Mutational analysis of a nanobody designed against an ATP cone domain-containing protein

The starting design was a 113-residue nanobody (VHH) set against a helical face and adjoining loop and strand of an ATP cone domain-containing protein from Eubacteriales. All structures and binding outcomes here were computed, and none was measured. Numbering runs sequentially along each chain, without an antibody scheme.

Target sequence: KRFTNYEKVETVPLVVIKKDNNREPYDRNKIQDGILRSCHKRPVSVNTMTRIVDEIETRIFNMDEKETPTTIIGEMVMDKLKDVDAVVYVRFA

Starting nanobody sequence: DVQLQASGGGSVQAGGSLRLSCVASQNLSSSTIMGWYRQVPGSQRERVALIARRVTDYAGSVEGRFTISRDNAKNSIYLQMNNLKPEDSAVYYCRAFLDTNYWGQGTQVTVSS

Predicted starting complex, target first:
Amino acid sequence: KRFTNYEKVETVPLVVIKKDNNREPYDRNKIQDGILRSCHKRPVSVNTMTRIVDEIETRIFNMDEKETPTTIIGEMVMDKLKDVDAVVYVRFA
Amino acid sequence: DVQLQASGGGSVQAGGSLRLSCVASQNLSSSTIMGWYRQVPGSQRERVALIARRVTDYAGSVEGRFTISRDNAKNSIYLQMNNLKPEDSAVYYCRAFLDTNYWGQGTQVTVSS
């Protein structure tokens, strides 16, 4: 994968709190994969998907929290997808 | 520039209840994530509750006793605190997650044995 965020090469890892209270490292690819699956056969470009993931990642890190619940991250994604494509939004939920 | 004003703190006996309010100076979207945090002197500020459009999240120590809610018409969030314990004594702050993080001024909660 190409490096599109050179100015963030030292991105500080954060922990995500799953619904079962288990903790795992933040993984941008899980967000990206979820969005990609929801966009199957929809008119959403790769550039648009990348921009969405970048914006969500920025919001997560701007929370300045060591641990963030996955349900809160999910809300960020759902709110963004609702503005992009109604079918993608429904599929993601 | 958004200003948050927290209120509703006070002194109460253990087992009692208080309701905190936080009013924003501007209309905030119902999708804006907001929350309540608390801090005792000498400790880091800890997250108590978060609210998003469709979900809430609570610290384990307050789950079942505290309820966060939102009234979009009043640009406000609330924290209903029931069955209060002395360890809940702290300065409580509200927070909004927008383009940057906005914090309210704290409101003191003191729970006596």
């Amino acid at each position: 994968k190409r490096f599109t965020n050179y100015e963030k090469v030292e991105t500080v890892p954060l922990v995500v709190i799953k619904k079962d209270n288990n903790r795992e490292p933040y993984d941008r690819n899980k967000i990206q994969d979820g969005i990609l699956r929801s966009c199957h056969k929809r008119p959403v470009s790769v550039n648009t998907m990348t921009r969405i993931v970048d914006e969500i990642e920025t919001r997560i890190f701007n929370m300045d929290e060591k641990e963030t619940p996955t349900t809160i991250i999910g809300e960020m994604v759902m709110d963004k997808l609702k503005d992009v494509d109604a079918v993608v939004y429904v599929r993601f939920a | 520039d958004v200003q948050l004003q927290a209120s509703g703190g006070g002194s109460v006996q253990a087992g009692g209840s208080l309701r905190l309010s936080c009013v924003a100076s501007q209309n905030l979207s119902s999708s804006t994530i907001m929350g309540w945090y608390r801090q005792v002197p000498g400790s880091q500020r800890e997250r108590v509750a978060l609210i998003a459009r469709r979900v809430t999240d609570y610290a384990g120590s307050v789950e079942g006793r505290f309820t966060i809610s939102r009234d979009n018409a009043k640009n406000s969030i609330y924290l209903q605190m029931n069955n209060l314990k002395p360890e809940d004594s702290a300065v409580y702050y509200c927070r909004a997650f927008l383009d940057t993080n906005y914090w309210g001024q704290g409101t003191q909660v003191t729970v006596s044995s």

The nanobody's CDR2 lay along the target helix bearing Ile72, Glu75 and Asp79, while Ile33 of CDR1 touched target Met76. Framework residues Tyr37 and Arg47 joined Arg95 of CDR3 around target Glu65, and CDR3 also reached target Asn62 and Met63. Each design mutated the baseline, the best nanobody up to that point, and was compared with it.

The p.Asp99Tyr design was predicted to grip the target no more or less tightly than the baseline. This CDR3 aspartate had no stable contact, and tyrosine only grazed target Asn62, apparently too peripheral to matter. The salt bridge from nanobody Arg54 to target Asp79 disappeared without evident cost. The starting design remained the baseline.

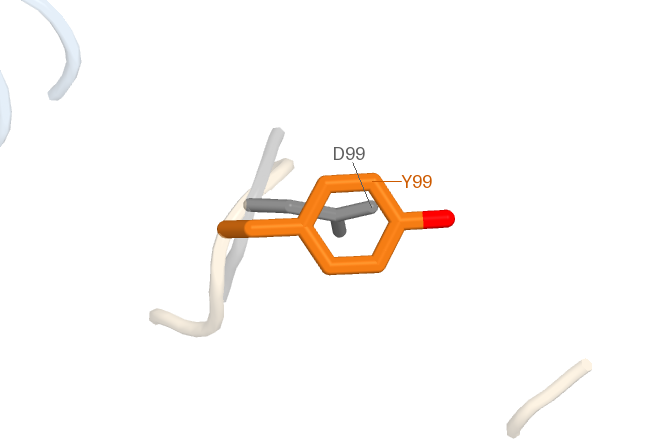
Close-up of p.Asp99Tyr, with no target residue near enough to be drawn; in the close-ups, old side chains are gray, new ones orange and target residues blue. Only one of the repeated predictions is pictured each time, with dashes for its possible hydrogen bonds; the text follows the consensus of the predictions, so the two can differ.

The p.Leu50Phe design was modelled as a worse binder than the baseline. Leu50 in CDR2 had rested against target Ile72, whereas the phenylalanine variant could not be placed reliably on the target. A rigid aromatic ring may have been too bulky here, and leucine was kept.

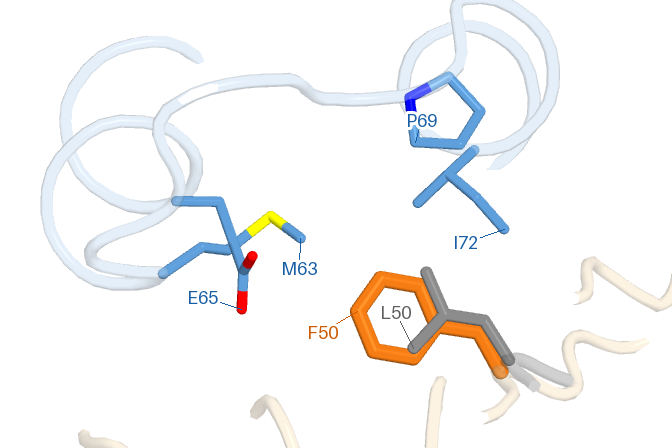
p.Leu50Phe with target Met63, Glu65, Pro69 and Ile72.

After p.Asp57Met, predicted affinity was reduced. Both side chains at this CDR2 position touched target Pro69, so methionine gained no new partner. Elsewhere, nanobody Arg53 and Arg54 lost their salt bridges to target Asp79, which instead formed a hydrogen bond with nanobody Ser31. This exchange may have contributed to the decline, and the mutation was dropped.

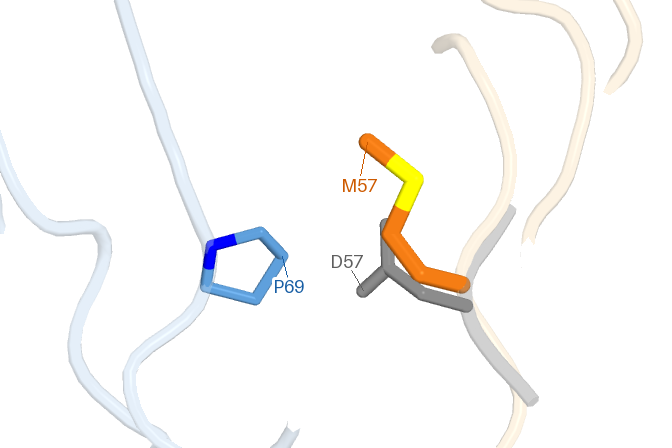
p.Asp57Met with target Pro69.

For p.Arg54Lys, the computed affinity showed a steep decline from the baseline. Arg54 in CDR2 had lain against target Glu75 and Met78, formed salt bridges with Glu75 and Asp79, and hydrogen-bonded to Glu75 through its backbone. The lysine variant had no dependable binding orientation. Positive charge alone thus seemed insufficient, perhaps because arginine's broad guanidinium group offers more surface and more hydrogen bond donors. Arginine stayed.

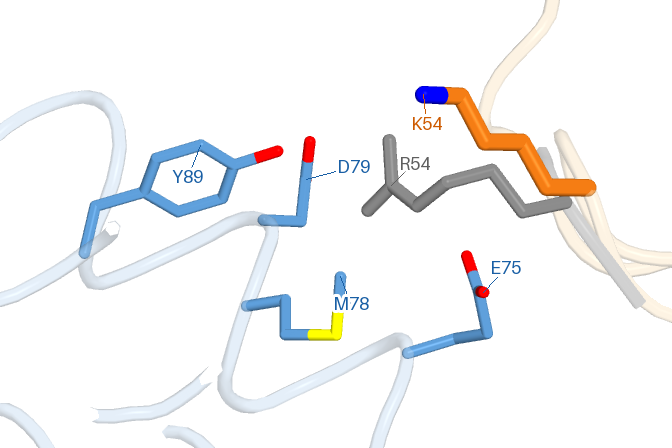
p.Arg54Lys with target Glu75, Met78, Asp79 and Tyr89.

With p.Ala52Ser+p.Arg54Pro, recognition of the target was expected to deteriorate sharply. Both original CDR2 residues had touched target Glu75, and the double mutant yielded no trustworthy complex. Proline removes both the charge and the backbone NH, while serine adds polarity against the helix. Their effects could not be separated, and neither was retained.

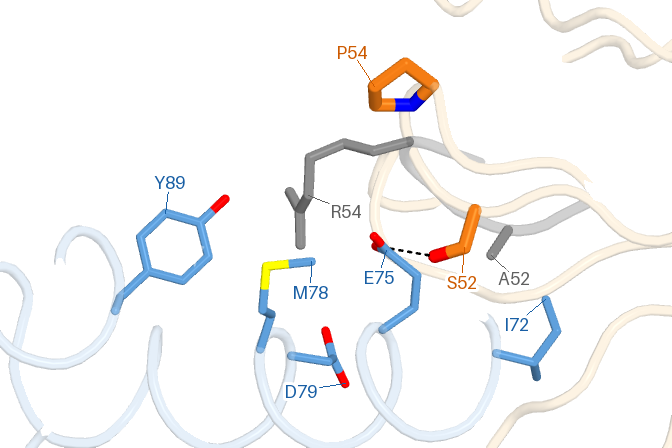
p.Ala52Ser+p.Arg54Pro with target Ile72, Glu75, Met78, Asp79 and Tyr89.

The modelled grip of p.Arg54Tyr was looser than the baseline's. Tyrosine preserved the packing and backbone hydrogen bond with target Glu75, but lost both salt bridges and the Met78 contact. A new backbone bond from nanobody Val55 to Glu75 evidently did not compensate. Arginine was kept, its combination of charge and a flat end group plausibly being what no replacement had matched.

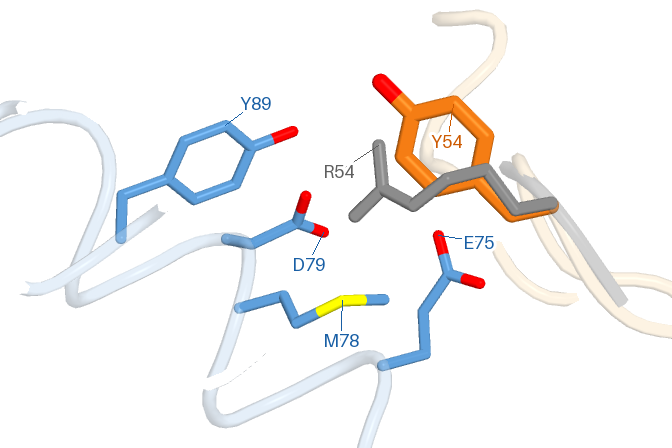
p.Arg54Tyr with target Glu75, Met78, Asp79 and Tyr89.

The p.Ala52Leu design was predicted to be a better binder than the baseline. Alanine had reached only target Glu75, whereas leucine also met Ile72 and Met76, probably filling a hydrophobic space on the helix. Nanobody Ser31 gained hydrogen bonds to target Arg59 and Asp79, and nanobody Ile33 shifted from Met76 to Met63. Although the backbone bonds from nanobody Arg53 and Arg54 to Glu75 were lost, this design became the baseline.

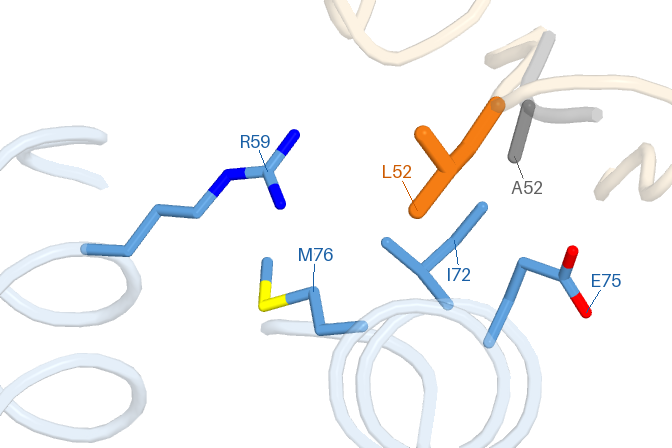
p.Ala52Leu with target Arg59, Ile72, Glu75 and Met76.

Computed affinity after p.Arg53Lys+p.Asp57His was improved. In CDR2, Lys53 kept the salt bridge to target Asp79, lay against Glu75, and lacked arginine's close approach to the like-charged target Lys82. His57 maintained the Pro69 contact and extended to target Ile17, while nanobody Phe97 gained contact with Glu65. This comparison alone could not apportion the benefit, and both mutations entered the baseline.

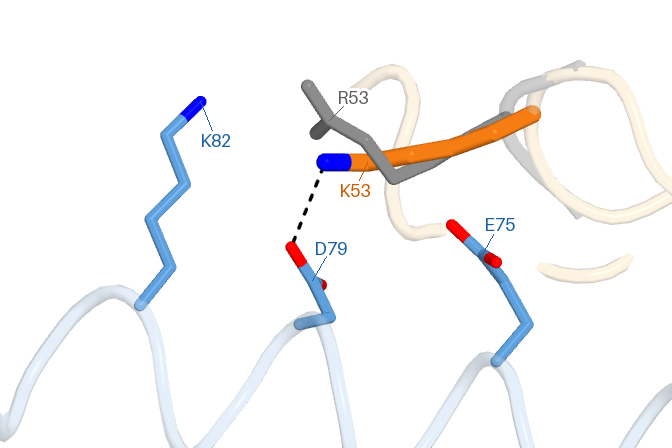
The p.Arg53Lys mutation of the pair, with target Glu75, Asp79 and Lys82.

For p.Leu52Ile, predicted affinity did not depart appreciably from the baseline. Isoleucine touched the same target residues, Ile72, Glu75 and Met76, suggesting that either aliphatic shape filled the space. Nanobody Ile33 gained contacts with Ile72 and Met76, while His57 lost its contact with target Ile17. Leucine was retained.

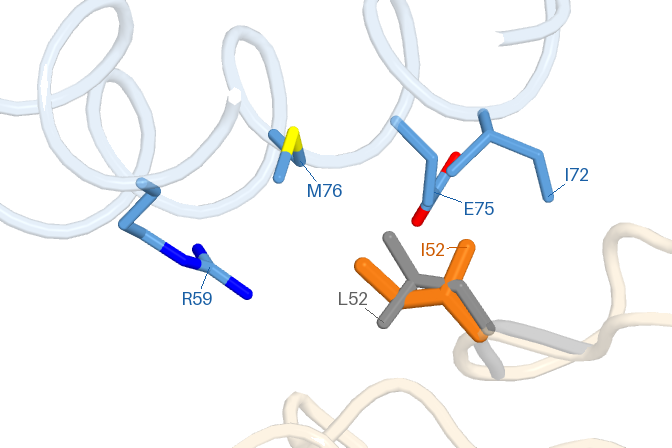
p.Leu52Ile with target Arg59, Ile72, Glu75 and Met76.

With p.Lys53Arg, recognition was expected to continue essentially unaltered. The restored arginine still touched target Glu75 and formed the Asp79 salt bridge, although nanobody Ser31 lost its bond to Asp79. Because this reversion left His57 in place, it pointed to histidine as the main source of the double mutant's gain. Its ring may suit target Pro69 better than aspartate or flexible methionine. Lys53 stayed in the baseline.

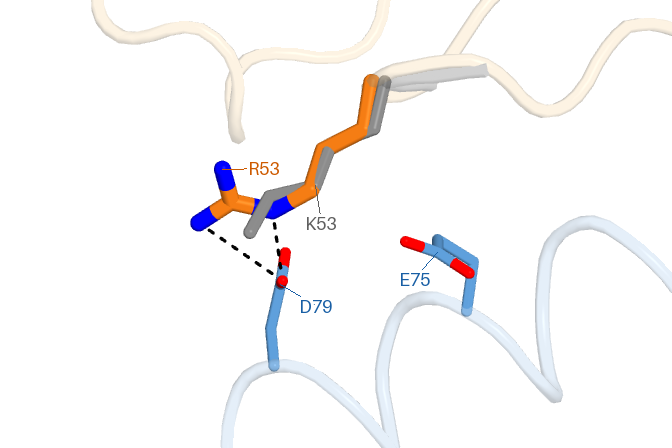
p.Lys53Arg with target Glu75 and Asp79.

The p.Ile33Val design had a computed grip much like the baseline's. Isoleucine in CDR1 had rested on target Met63, while the shorter valine only skimmed Arg59, Met63, Ile72 and Met76. Close packing at this position therefore seemed to contribute little, and the baseline was unchanged.

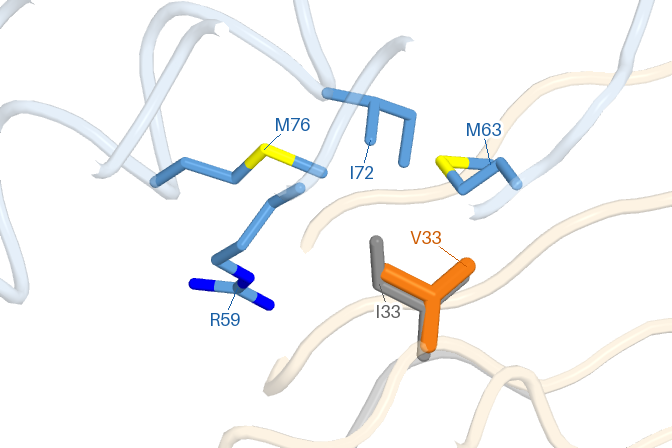
p.Ile33Val with target Arg59, Met63, Ile72 and Met76.

The p.Leu50Val design was predicted to bind about as well as the baseline. Leucine by then touched target Pro69 and Ile72, and valine kept only Ile72. Nanobody Arg47 took up contact with Pro69, and Phe97 traded its Glu65 contact for a backbone bond to target Arg59. A smaller nonpolar residue thus appeared tolerable but offered no advantage, so leucine remained.

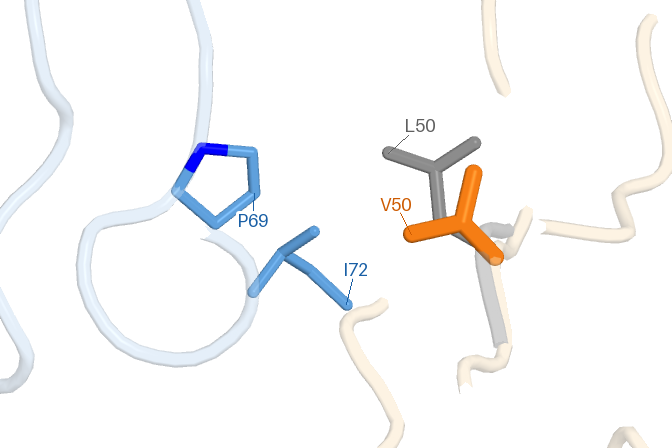
p.Leu50Val with target Pro69 and Ile72.

After p.Arg95Lys, modelled affinity was improved. Lysine in CDR3 preserved the salt bridge to target Glu65 but gave up arginine's hydrogen bond to the Met63 backbone. Nanobody Asn101 bonded to that backbone instead, and Ile33 regained contact with target Met76. The slimmer side chain may have let its neighbours settle more favorably, and this design became the baseline.

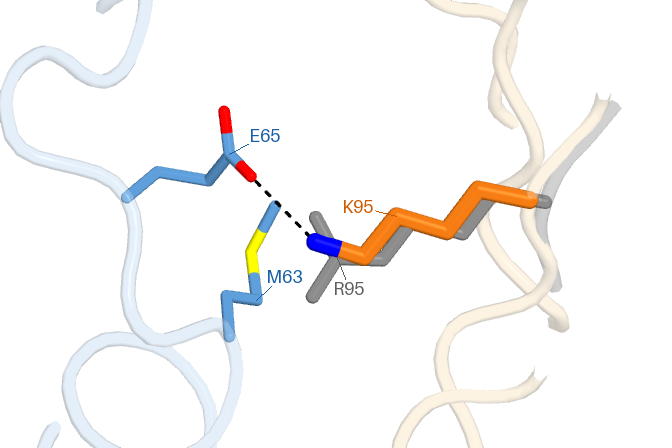
p.Arg95Lys with target Met63 and Glu65.

For p.Ser31Gly, computed affinity stayed about level with the baseline. Glycine in CDR1 kept the backbone hydrogen bond to target Arg59 but lacked serine's bond to Asp79, so the hydroxyl appeared dispensable. Nanobody Val55 gained contact with target Ile72, while Ile33 left Met76. The mutation was not carried forward.

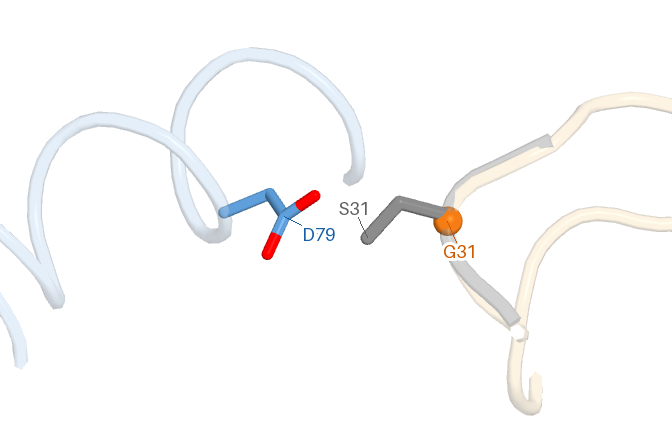
p.Ser31Gly with target Asp79.

With p.Leu52Trp, recognition was expected to deteriorate. Tryptophan still touched target Glu75 and Met76 but reached Asp79 in place of Ile72. Hydrogen bonds from nanobody Ser31 to Asp79 and Asn101 to Asn62 were lost, and Val55 moved from target Thr71 to Ile72. The indole probably overfilled a space that alanine underfilled and leucine or isoleucine matched. Leucine was kept.

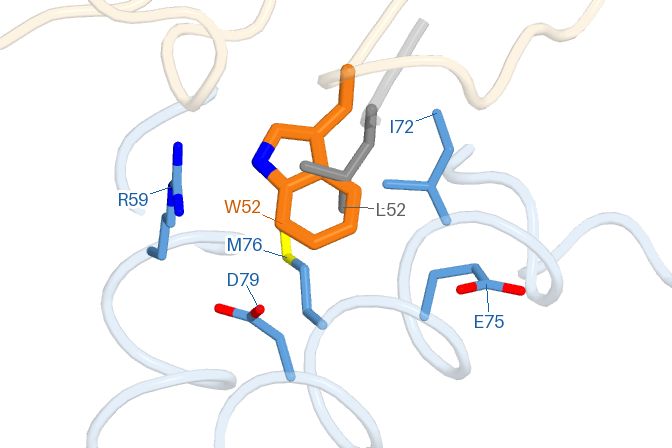
p.Leu52Trp with target Arg59, Ile72, Glu75, Met76 and Asp79.

The predicted grip of p.Thr32Asp was neither tighter nor looser than before. Threonine and aspartate at this CDR1 position each made only glancing contact with target Arg59. The added negative charge formed no salt bridge with that arginine, and the baseline stood.

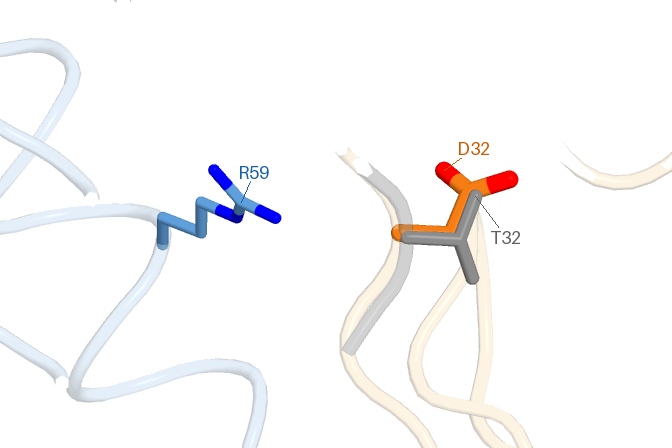
p.Thr32Asp with target Arg59.

The p.Leu50Thr design was modelled as a worse binder than the baseline. Like valine, threonine kept target Ile72 and lost Pro69. Nanobody Phe97 shifted from Glu65 toward Arg59 and Asn62, and hydrogen bonds from Ser31 to target Arg59 and Asn101 to target Asn62 disappeared. Since the similarly sized valine had been tolerated, albeit in an earlier baseline, a hydroxyl in this nonpolar setting was the likely liability. Leucine stayed.

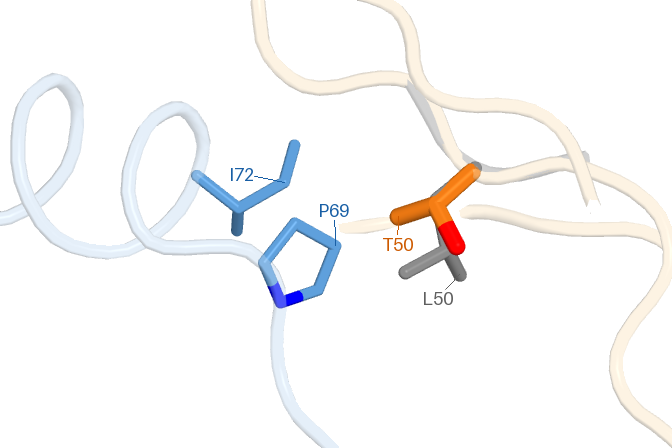
p.Leu50Thr with target Pro69 and Ile72.

After p.Lys53Tyr, predicted affinity was essentially unchanged. Tyrosine lay against target Glu75 and Asp79 and replaced the Asp79 salt bridge with a hydrogen bond, while nanobody Ser31 lost its bond to Asp79 and Ile33 its Met76 contact. A long hydrogen bond donor seemed sufficient here, charged or not. Lysine was retained.

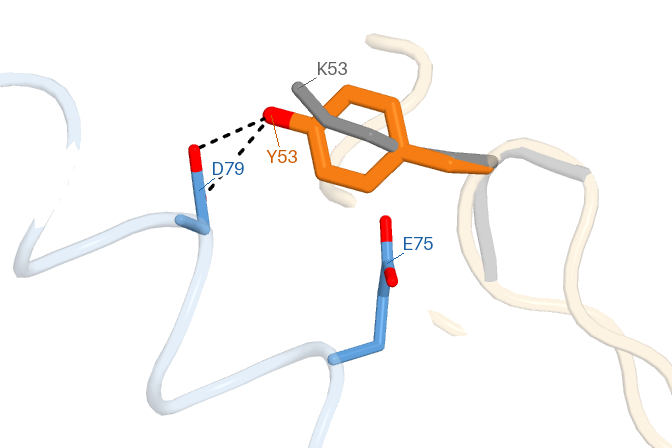
p.Lys53Tyr with target Glu75 and Asp79.

The best design overall was p.Ala52Leu+p.Arg53Lys+p.Asp57His+p.Arg95Lys. It was predicted to bind far better than the starting nanobody, and its interface was modelled with confidence.

Final nanobody sequence: DVQLQASGGGSVQAGGSLRLSCVASQNLSSSTIMGWYRQVPGSQRERVALILKRVTHYAGSVEGRFTISRDNAKNSIYLQMNNLKPEDSAVYYCKAFLDTNYWGQGTQVTVSS

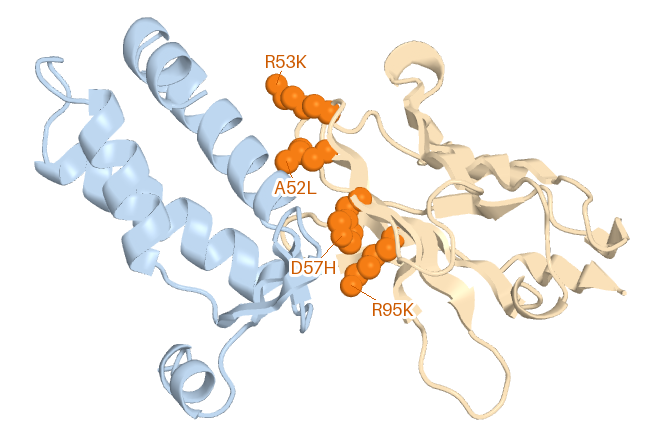
The whole final complex, with the target in pale blue, the nanobody in pale orange and side chains that differ from the start as orange spheres.

Taken together, the predictions favored medium-sized aliphatic side chains against the target's Pro69, Ile72 and Met76: leucine or valine at nanobody position 50 and leucine or isoleucine at 52. They favored histidine at 57 beside Pro69, and lysine at 95, which held target Glu65 together with the unvaried Tyr37 and Arg47. Facing target Glu75 and Asp79, position 53 accepted lysine, arginine or tyrosine. Arginine was preferred at 54, although this was tested only in the starting design and it was not among the final model's stable contacts. Positions 31, 32, 33 and 99 were indifferent to the mutations tried. The predictions argued against bulky aromatics at 50 or 52, polar threonine at 50, methionine at 57, and replacing Arg54, even with lysine.